# Fitting a helical minibinder to a surface of strands and loops

This site poses a mixed chemical problem. Its strands carry oily side chains beside small polar ones, while a nearby loop mingles aromatic rings with acids. A binder has to cover greasy surface without stranding polar groups away from water.

The target is a secretion system C-terminal sorting domain-containing protein from a Cytophagales bacterium: MGPCGSNGSARGIHFEEFAEDLQFTLFPNPAHDLVSLEIANPTSAAYTLTIMGMDGRTIETVVVNASEGSARVQQSISLQALSPGLYFINVTSGKQTLSQMVVKE

The starting binder has 94 residues and contacts the target through two helices: DDEEEEEKYLRQEEKYLRISDRYERILERIGRILRRLNRRIRRARRDDADDDERRKLRARADKMYQVYRQFLRQRRRFERQYKRFKRKLQRRRQ

Predicted structure:
Amino acid sequence: MGPCGSNGSARGIHFEEFAEDLQFTLFPNPAHDLVSLEIANPTSAAYTLTIMGMDGRTIETVVVNASEGSARVQQSISLQALSPGLYFINVTSGKQTLSQMVVKE
Amino acid sequence: DDEEEEEKYLRQEEKYLRISDRYERILERIGRILRRLNRRIRRARRDDADDDERRKLRARADKMYQVYRQFLRQRRRFERQYKRFKRKLQRRRQ
């Protein structure tokens, strides 16, 4: 699935099948120039993605729309312009925000 | 059947430990960043740095603190999910 230090399984086992909280995965992590973001079972028509540096600066903001009837949302995020290091990916949907950390190599 | 289910739960426990350790390391790193930003903010105030510089430092600290809180919530949610899973397993084995 993911390499060492990854944020867990992209499409793997869920501990709580009745949970309705926003969840997303990043793969690969670490990444070189491209990281894929995946939201399984989207509950919103749109998600706001923010890439943030360790200094707290917002680098990029992207709005991703969920396709009608889609079982998942997928979005490729280019890290090509970024220096190697650690970054946060924040995903917001209405009342929920989640964060993951990605390592750019 | 019982052997396969036992192996499945042992694998889940290993995943839990790895994910928990990952959260701890992330929270420690953010904590260090926040402490560093707070020291810079205090110095900027003491030294009467210009207003723009102080506003930028505060905004960065606020954003980083929001990320810190999100990881705390995610860890708590993850721990609750795992505890519920473990209780279900224990009841079935009794």
């Amino acid at each position: 699935m993911g390499p060492c230090g990854s944020n867990g399984s992209a499409r793997g086992i869920h501990f709580e099948e009745f949970a309705e909280d926003l969840q997303f995965t990043l793969f690969p992590n670490p990444a070189h120039d491209l990281v894929s973001l995946e939201i399984a079972n989207p509950t919103s028509a749109a998600y706001t993605l923010t890439i943030m540096g360790m200094d707290g600066r917002t680098i990029e903001t992207v709005v991703v729309n969920a396709s009608e009837g889609s079982a998942r949302v997928q979005q490729s995020i280019s890290l090509q312009a970024l220096s190697p290091g650690l970054y946060f990916i924040n995903v917001t949907s209405g009342k929920q925000t989640l964060s993951q950390m990605v390592v750019k190599e | 059947d019982d052997e396969e289910e036992e192996e499945k739960y042992l694998r889940q426990e290993e995943k839990y430990l790895r994910i928990s350790d990952r959260y701890e390391r992330i929270l420690e790193r953010i904590g260090r960043i926040l402490r560093r930003l707070n020291r810079r903010i205090r110095r900027a105030r003491r030294d009467d740095a210009d207003d723009d510089e102080r506003r930028k430092l505060r905004a960065r600290a606020d954003k980083m603190y929001q990320v810190y809180r999100q990881f705390l919530r995610q860890r708590r949610r993850f721990e609750r999910q795992y505890k519920r899973f473990k209780r279900k397993l224990q009841r079935r084995r009794q």

All structures and binding effects here come from computation, not experiment. Each design is built from the best design so far and compared with it. Target residues are always identified as such; all others are the binder's.

## F71L

Is the F71L design a stronger binder than the start? No, it is predicted to be weaker. In the second helix, F71 lies against target F88, S99 and Q100. Leucine is smaller and may cover that patch less well, though this design yields no reliable binding pose to inspect.

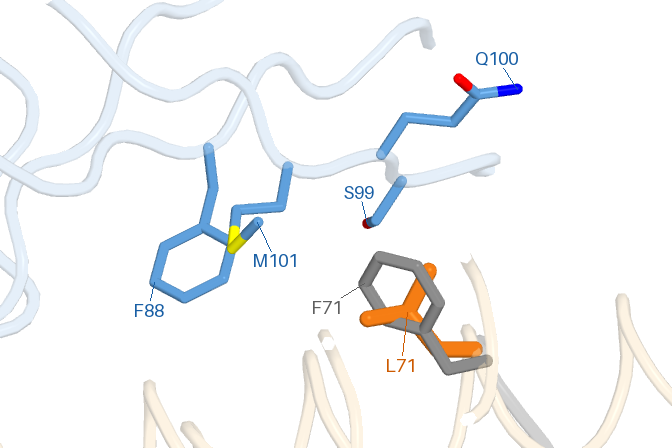
F71L near target F88, S99 and Q100, with the old side chain gray, the new one orange and target residues blue. Each close-up shows one of several predicted models, with close polar atoms joined by dashes; some don't hold up in repeat predictions, and the text doesn't count them.

## E5L/Q70I/F71L

Would E5L/Q70I/F71L hurt how the binder sticks? No, it should help, and it becomes the best design so far. The pose shifts. Early in the first helix, L5 reaches target F15, where glutamate had no steady partner. I70 keeps glutamine's contact with target T97 and adds target L98, while L71 rests on target S99. Since F71L alone is unfavorable, the added nonpolar contacts plausibly compensate, but their shares cannot be separated.

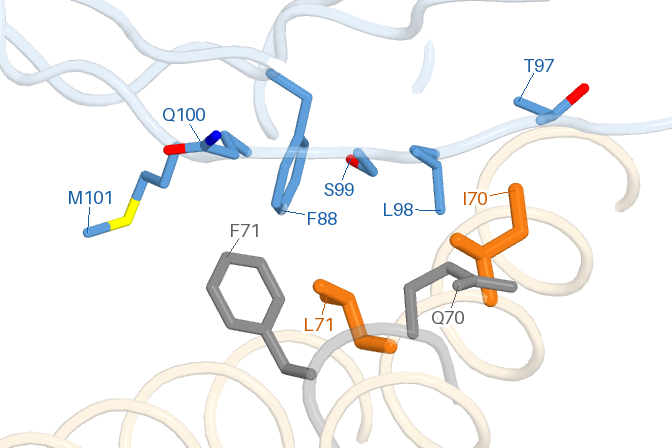
F71L and Q70I beside target F88, T97, L98 and S99.

## K15F

Is K15F bad news for binding? Yes, predicted binding suffers badly, and no dependable pose emerges. K15, in the first helix, donates a hydrogen bond to the backbone of target F18. A phenyl ring cannot do that, which probably explains the loss.

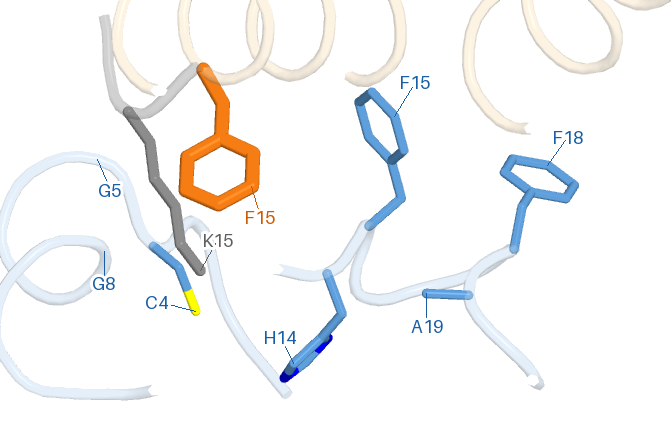
K15F near target F15, F18 and A19.

## V67N

Could V67N cost the binder some of its grip? No, the modelled grip tightens, and the replacement is kept. In the second helix, V67 touches target M52 and F88. Asparagine preserves those contacts and adds hydrogen bonds to target N90 and S99. Its small amide seems well suited to the border between oily and polar strand residues.

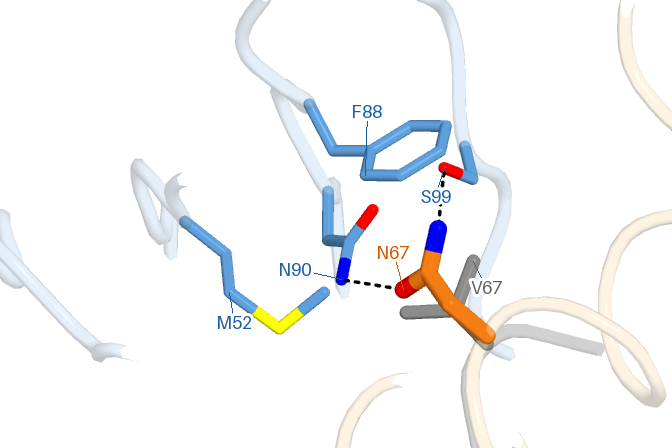
V67N among target M52, F88, N90 and S99.

## I33L

Is the I33L design a stronger binder than the best design so far? No, the prediction is weaker. Either side chain meets target M54 from the first helix, but L71 loses a contact it has by now made with target F88. Moving the side chain's branch point may subtly disturb the fit.

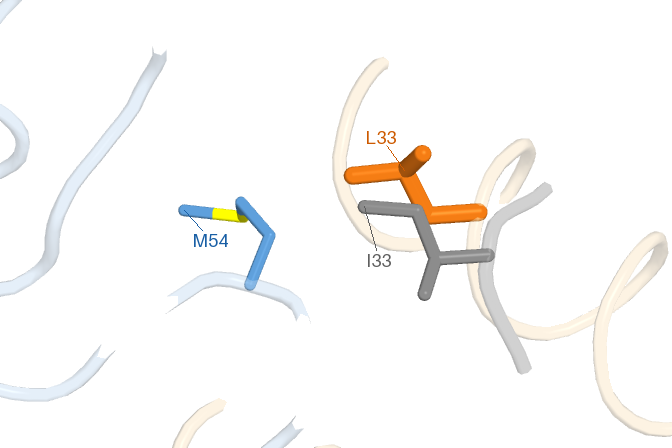
I33L beside target M54.

## R60E/F85Y/R92Q

Would R60E/F85Y/R92Q hurt binding? Yes, it is predicted to hurt greatly, leaving the pose uncertain. All three positions lie in the second helix. Beforehand, R60 and R92 hydrogen-bond to the backbone of target D55 and H14, respectively, and F85 touches target F18. Placing glutamate near target D55 could cause repulsion, but no single replacement can be blamed.

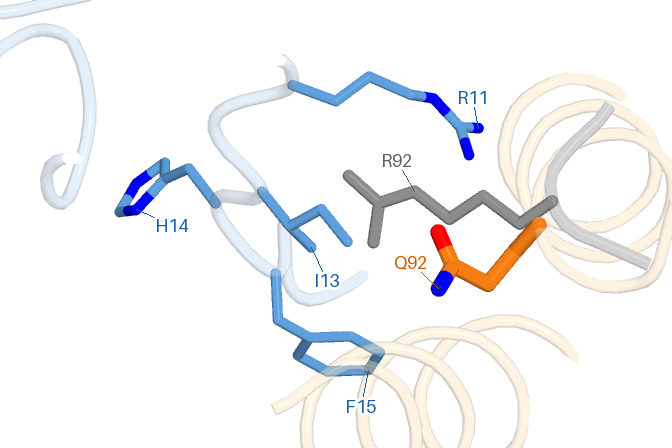
R92Q near target I13, H14 and F15, with the variant laid onto the earlier design's pose.

## K15I

Is K15I bad news for binding? Yes, computed binding falls sharply, again without a trustworthy pose. Like phenylalanine, isoleucine cannot replace lysine's hydrogen bond to the backbone of target F18. With both aromatic and aliphatic replacements faring poorly, the likely need is a polar, charged tip.

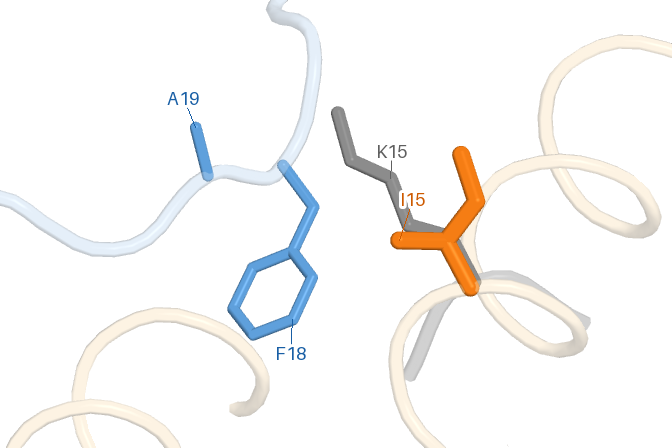
K15I near target F18 and A19, with the variant laid onto the earlier design's pose.

## I33L/K63N/M64L

Could I33L/K63N/M64L loosen the binder's grip? No, the predicted grip tightens, and all three carry forward. In the second helix, K63 simply touches target G56; N63 also hydrogen-bonds to its backbone and reaches target M52. L64 keeps methionine's contact with target G56 but gives up target M54, which L33 still covers.

Elsewhere, F85 gains target E16 and E17, while R60 loses its backbone hydrogen bond and Y16 leaves target F18. The short amide at 63 is a plausible contributor, though it is not tested alone.

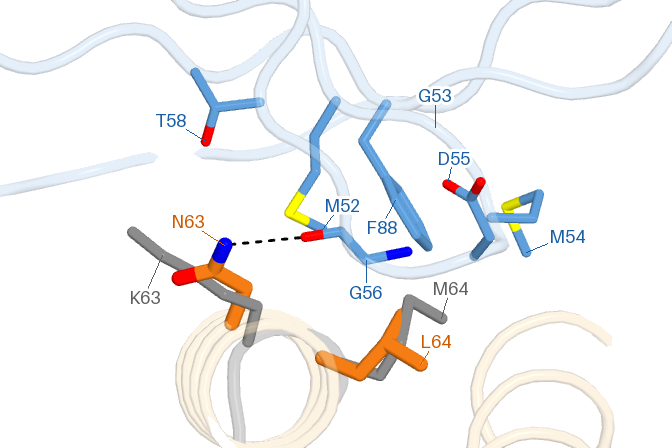
M64L and K63N beside target M52, M54 and G56.

## Q90R

Is the Q90R design a stronger binder? No, it is predicted to be equivalent and is not kept. Late in the second helix, neither glutamine nor arginine has a steady target partner, so the added charge apparently has little to act on.

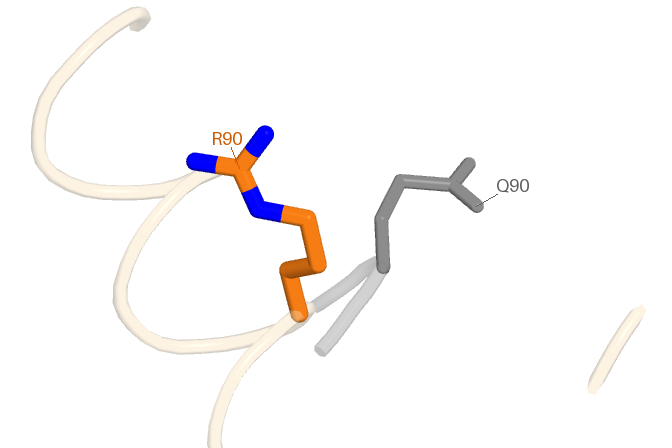
Q90R, with no target residue close enough to be drawn.

## D1S/I26E/F78N

Would D1S/I26E/F78N hurt how the binder sticks? Yes, it is expected to hurt severely, and the binder adopts a different pose. In the first helix, I26 lies against target F88 and M101, whereas E26 ends up by target M54 and L86. In the second, F78 touches target F18 and E20, but N78 finds no lasting partner. Position 1 stays free throughout. Making two nonpolar interface residues polar is the likely cause.

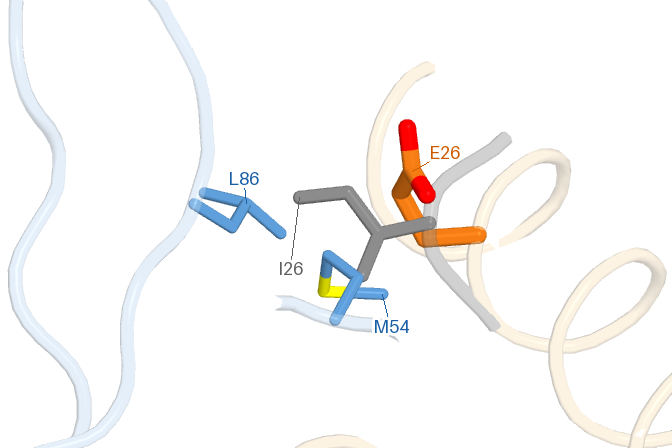
I26E near target M54 and L86, with the old binder laid onto the new pose.

## N67V/Q90E

Is N67V/Q90E bad news for binding? Yes, modelled binding suffers. Valine still touches target M52 and F88 but forfeits the hydrogen bonds to target N90 and S99, and F85 leaves target E16 and E17. Position 90 remains out of contact. Given the earlier gain from V67N alone, losing the amide probably matters most.

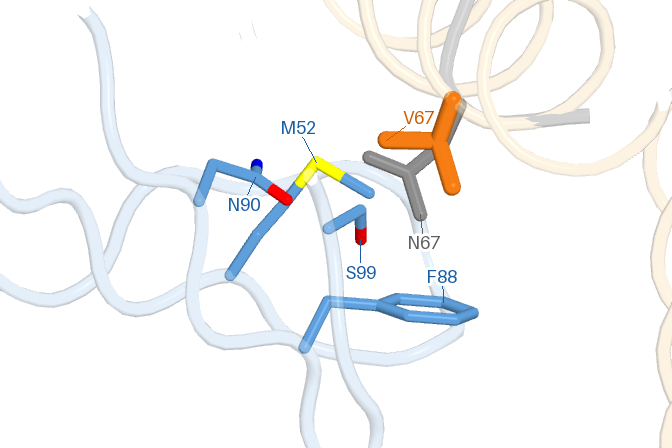
N67V among target M52, F88, N90 and S99.

## Q12R/R92V

Could Q12R/R92V cost the binder some grip? Yes, the predicted grip loosens. In the first helix, Q12 lies against target F15 and E17 and hydrogen-bonds to the backbone of target F18. Arginine trades all this for a salt bridge with target E17. The pose shifts, L5 and K8 leave target F15, and K15 loses its backbone hydrogen bond. Neither R92 nor V92 has a steady contact here, so the disturbance likely starts at 12.

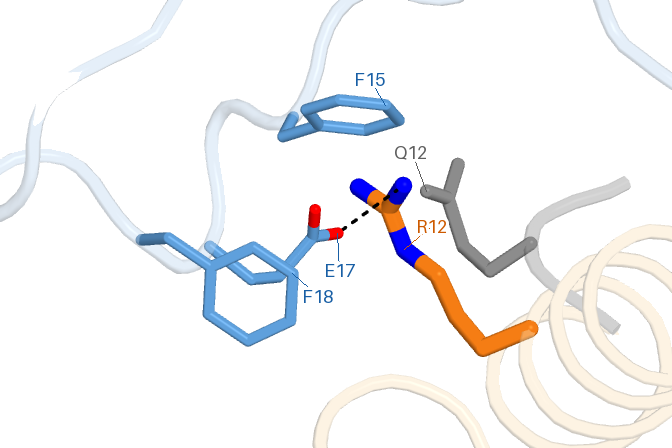
Q12R beside target F15, E17 and F18.

## Q12E/I19K/L64Q

Is the Q12E/I19K/L64Q design a stronger binder? No, it is predicted to be far weaker, with a different pose. Q12's loop contacts disappear, as do those of I19 (first helix) with target E20 and of L64 with target G56. None of the replacements finds a steady partner. Glutamate lacks glutamine's hydrogen-bond donor and may be repelled by the acidic loop, but the other replacements could contribute too.

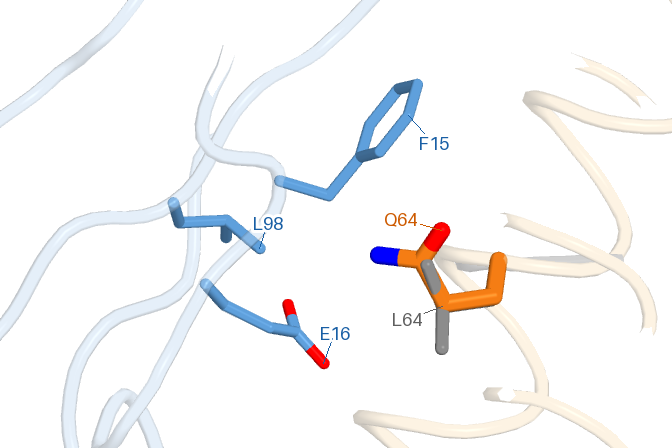
L64Q near target F15, E16 and L98, with the old binder laid onto the new pose.

## L5H

Would L5H hurt binding? No, it likely has no real effect in the model, and leucine stays. Histidine rests against target F15 just as leucine does, suggesting that either a ring or a branched chain can serve here.

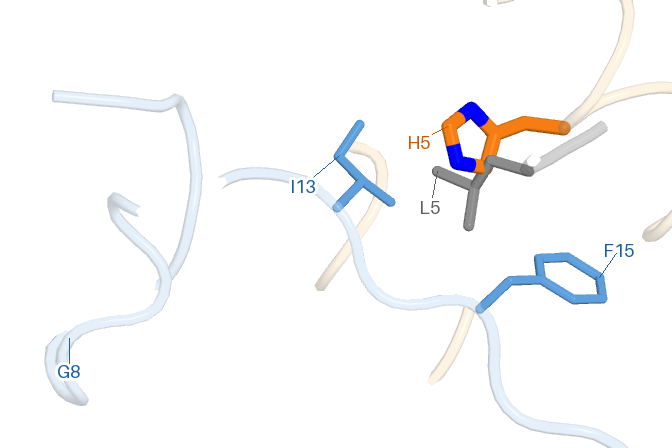
L5H near target I13 and F15.

## R29K

Is R29K bad news for binding? No, the predicted news is neutral, and arginine stays. From the first helix, R29 touches target M54 and L86; lysine retains only the latter. Both probably offer this oily patch their hydrocarbon stems, with little depending on the kind of charged tip.

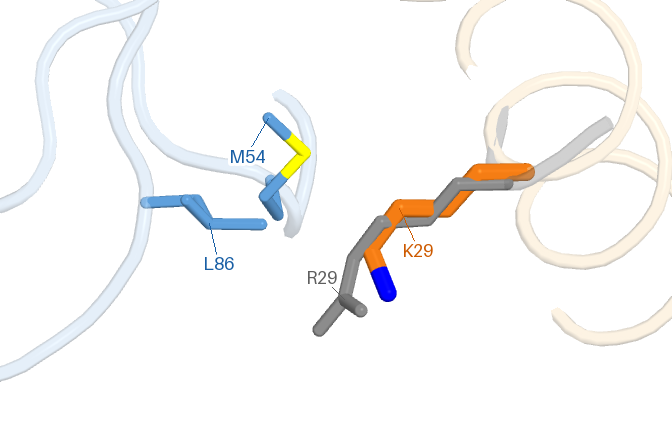
R29K beside target M54 and L86.

## L71N

Could L71N cost the binder some grip? Yes, the computed grip loosens greatly. Leucine sits against target S99, while asparagine only grazes target F88 and S99. Farther away, Q12 and K15 both lose their hydrogen bonds to the backbone of target F18. Unlike position 67, this spot seems to need nonpolar bulk.

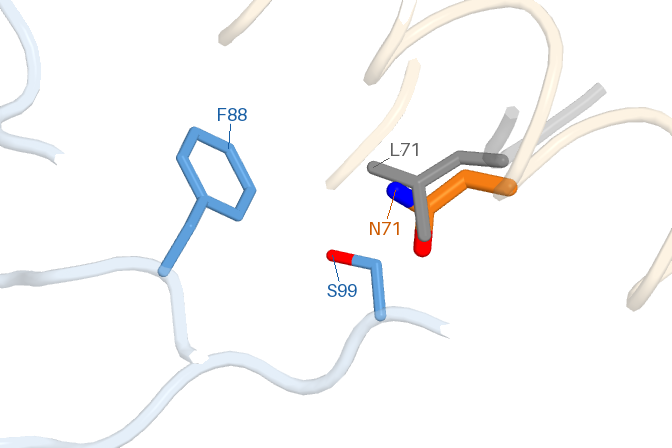
L71N near target F88 and S99.

## R29M/F78M

Is the R29M/F78M design a stronger binder? Yes, it is predicted to be stronger and becomes the best design so far. The partners are unchanged: target M54 and L86 for position 29, target F18 and E20 for 78. Y16 regains target F18 as Q81 leaves it. Flexible, uncharged methionine may fit these surfaces better, but the contacts do not reveal which replacement helps.

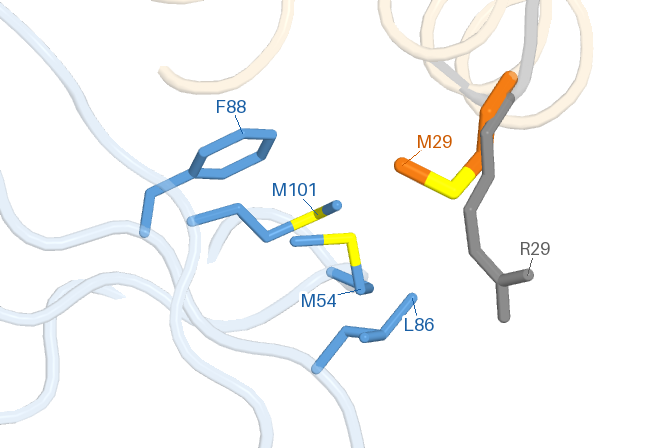
R29M near target M54, L86, F88 and M101.

## L10E/R32K/Y65G

Would L10E/R32K/Y65G hurt how the binder sticks? No, little effect is expected, and the replacements are not kept. Positions 10 and 32 in the first helix and 65 in the second have no steady target contact before or after. I19 gains target F18 and R22 forms a salt bridge with target E20, without evident benefit.

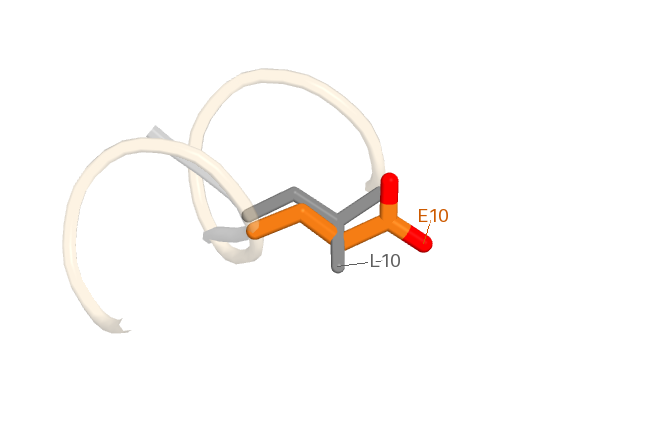
L10E, with no target residue close enough to be drawn.

## Q12H/R22W/R92I

Is Q12H/R22W/R92I bad news for binding? Yes, predicted binding suffers. H12 keeps target F15 but loses target E17 and the backbone hydrogen bond to target F18. In the first helix, W22 lies against target P3 and M101, where arginine only brushed the latter. I92 loses arginine's faint contact with target I13 and H14. The pose shifts, and L5 and K8 leave target F15. This resembles the Q12R design, implicating position 12 without isolating it.

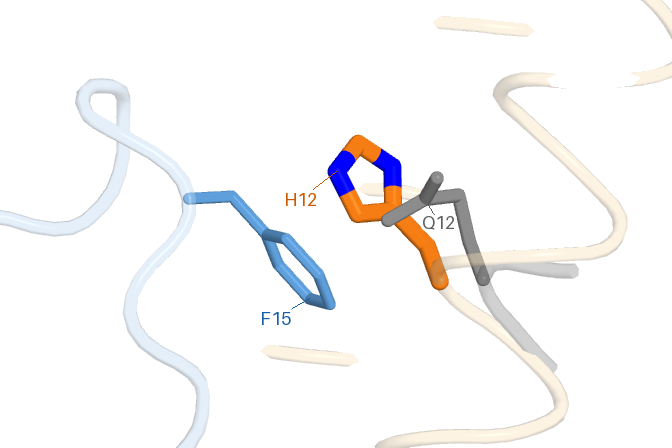
Q12H beside target F15, with the old binder laid onto the new pose.

## What this target wants from a binder

The best design overall carries E5L/R29M/I33L/K63N/M64L/V67N/Q70I/F71L/F78M. It has a confidently modelled interface and is predicted to bind far better than the start.

Its sequence is: DDEELEEKYLRQEEKYLRISDRYERILEMIGRLLRRLNRRIRRARRDDADDDERRKLRARADNLYQNYRILLRQRRRMERQYKRFKRKLQRRRQ

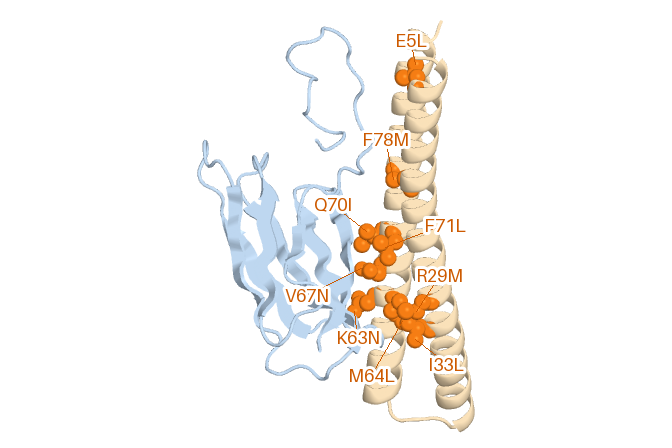
The final complex, with the target pale blue, the binder pale orange and side chains that differ from the start as orange spheres.

Over the strands, the predictions favor nonpolar side chains: I26, M29, I30 and L33 cover target M54, L86, F88 and M101, while I70 and L71 cover target F88 and T97 to S99. Small amides suit the spots where polar partners are within reach. N67 bonds to target N90 and S99, and N63, flanked by L64, bonds to target T58 and the G56 backbone.

Along the acidic loop, the predictions favor hydrogen-bond donors Q12 and K15 for the backbone of target F18, with K15 also pairing with target E17. Nonpolar or aromatic residues at 5, 78 and 85 cover target F15 and F18.

The models argue against an oily residue at 15 or asparagine at 71 and, less directly, against replacing Q12, making 26 and 78 polar, or placing an acid at 60. Changes away from the interface offer little. Context matters as well: F71L and I33L each weaken predicted binding alone, yet both belong to the best design.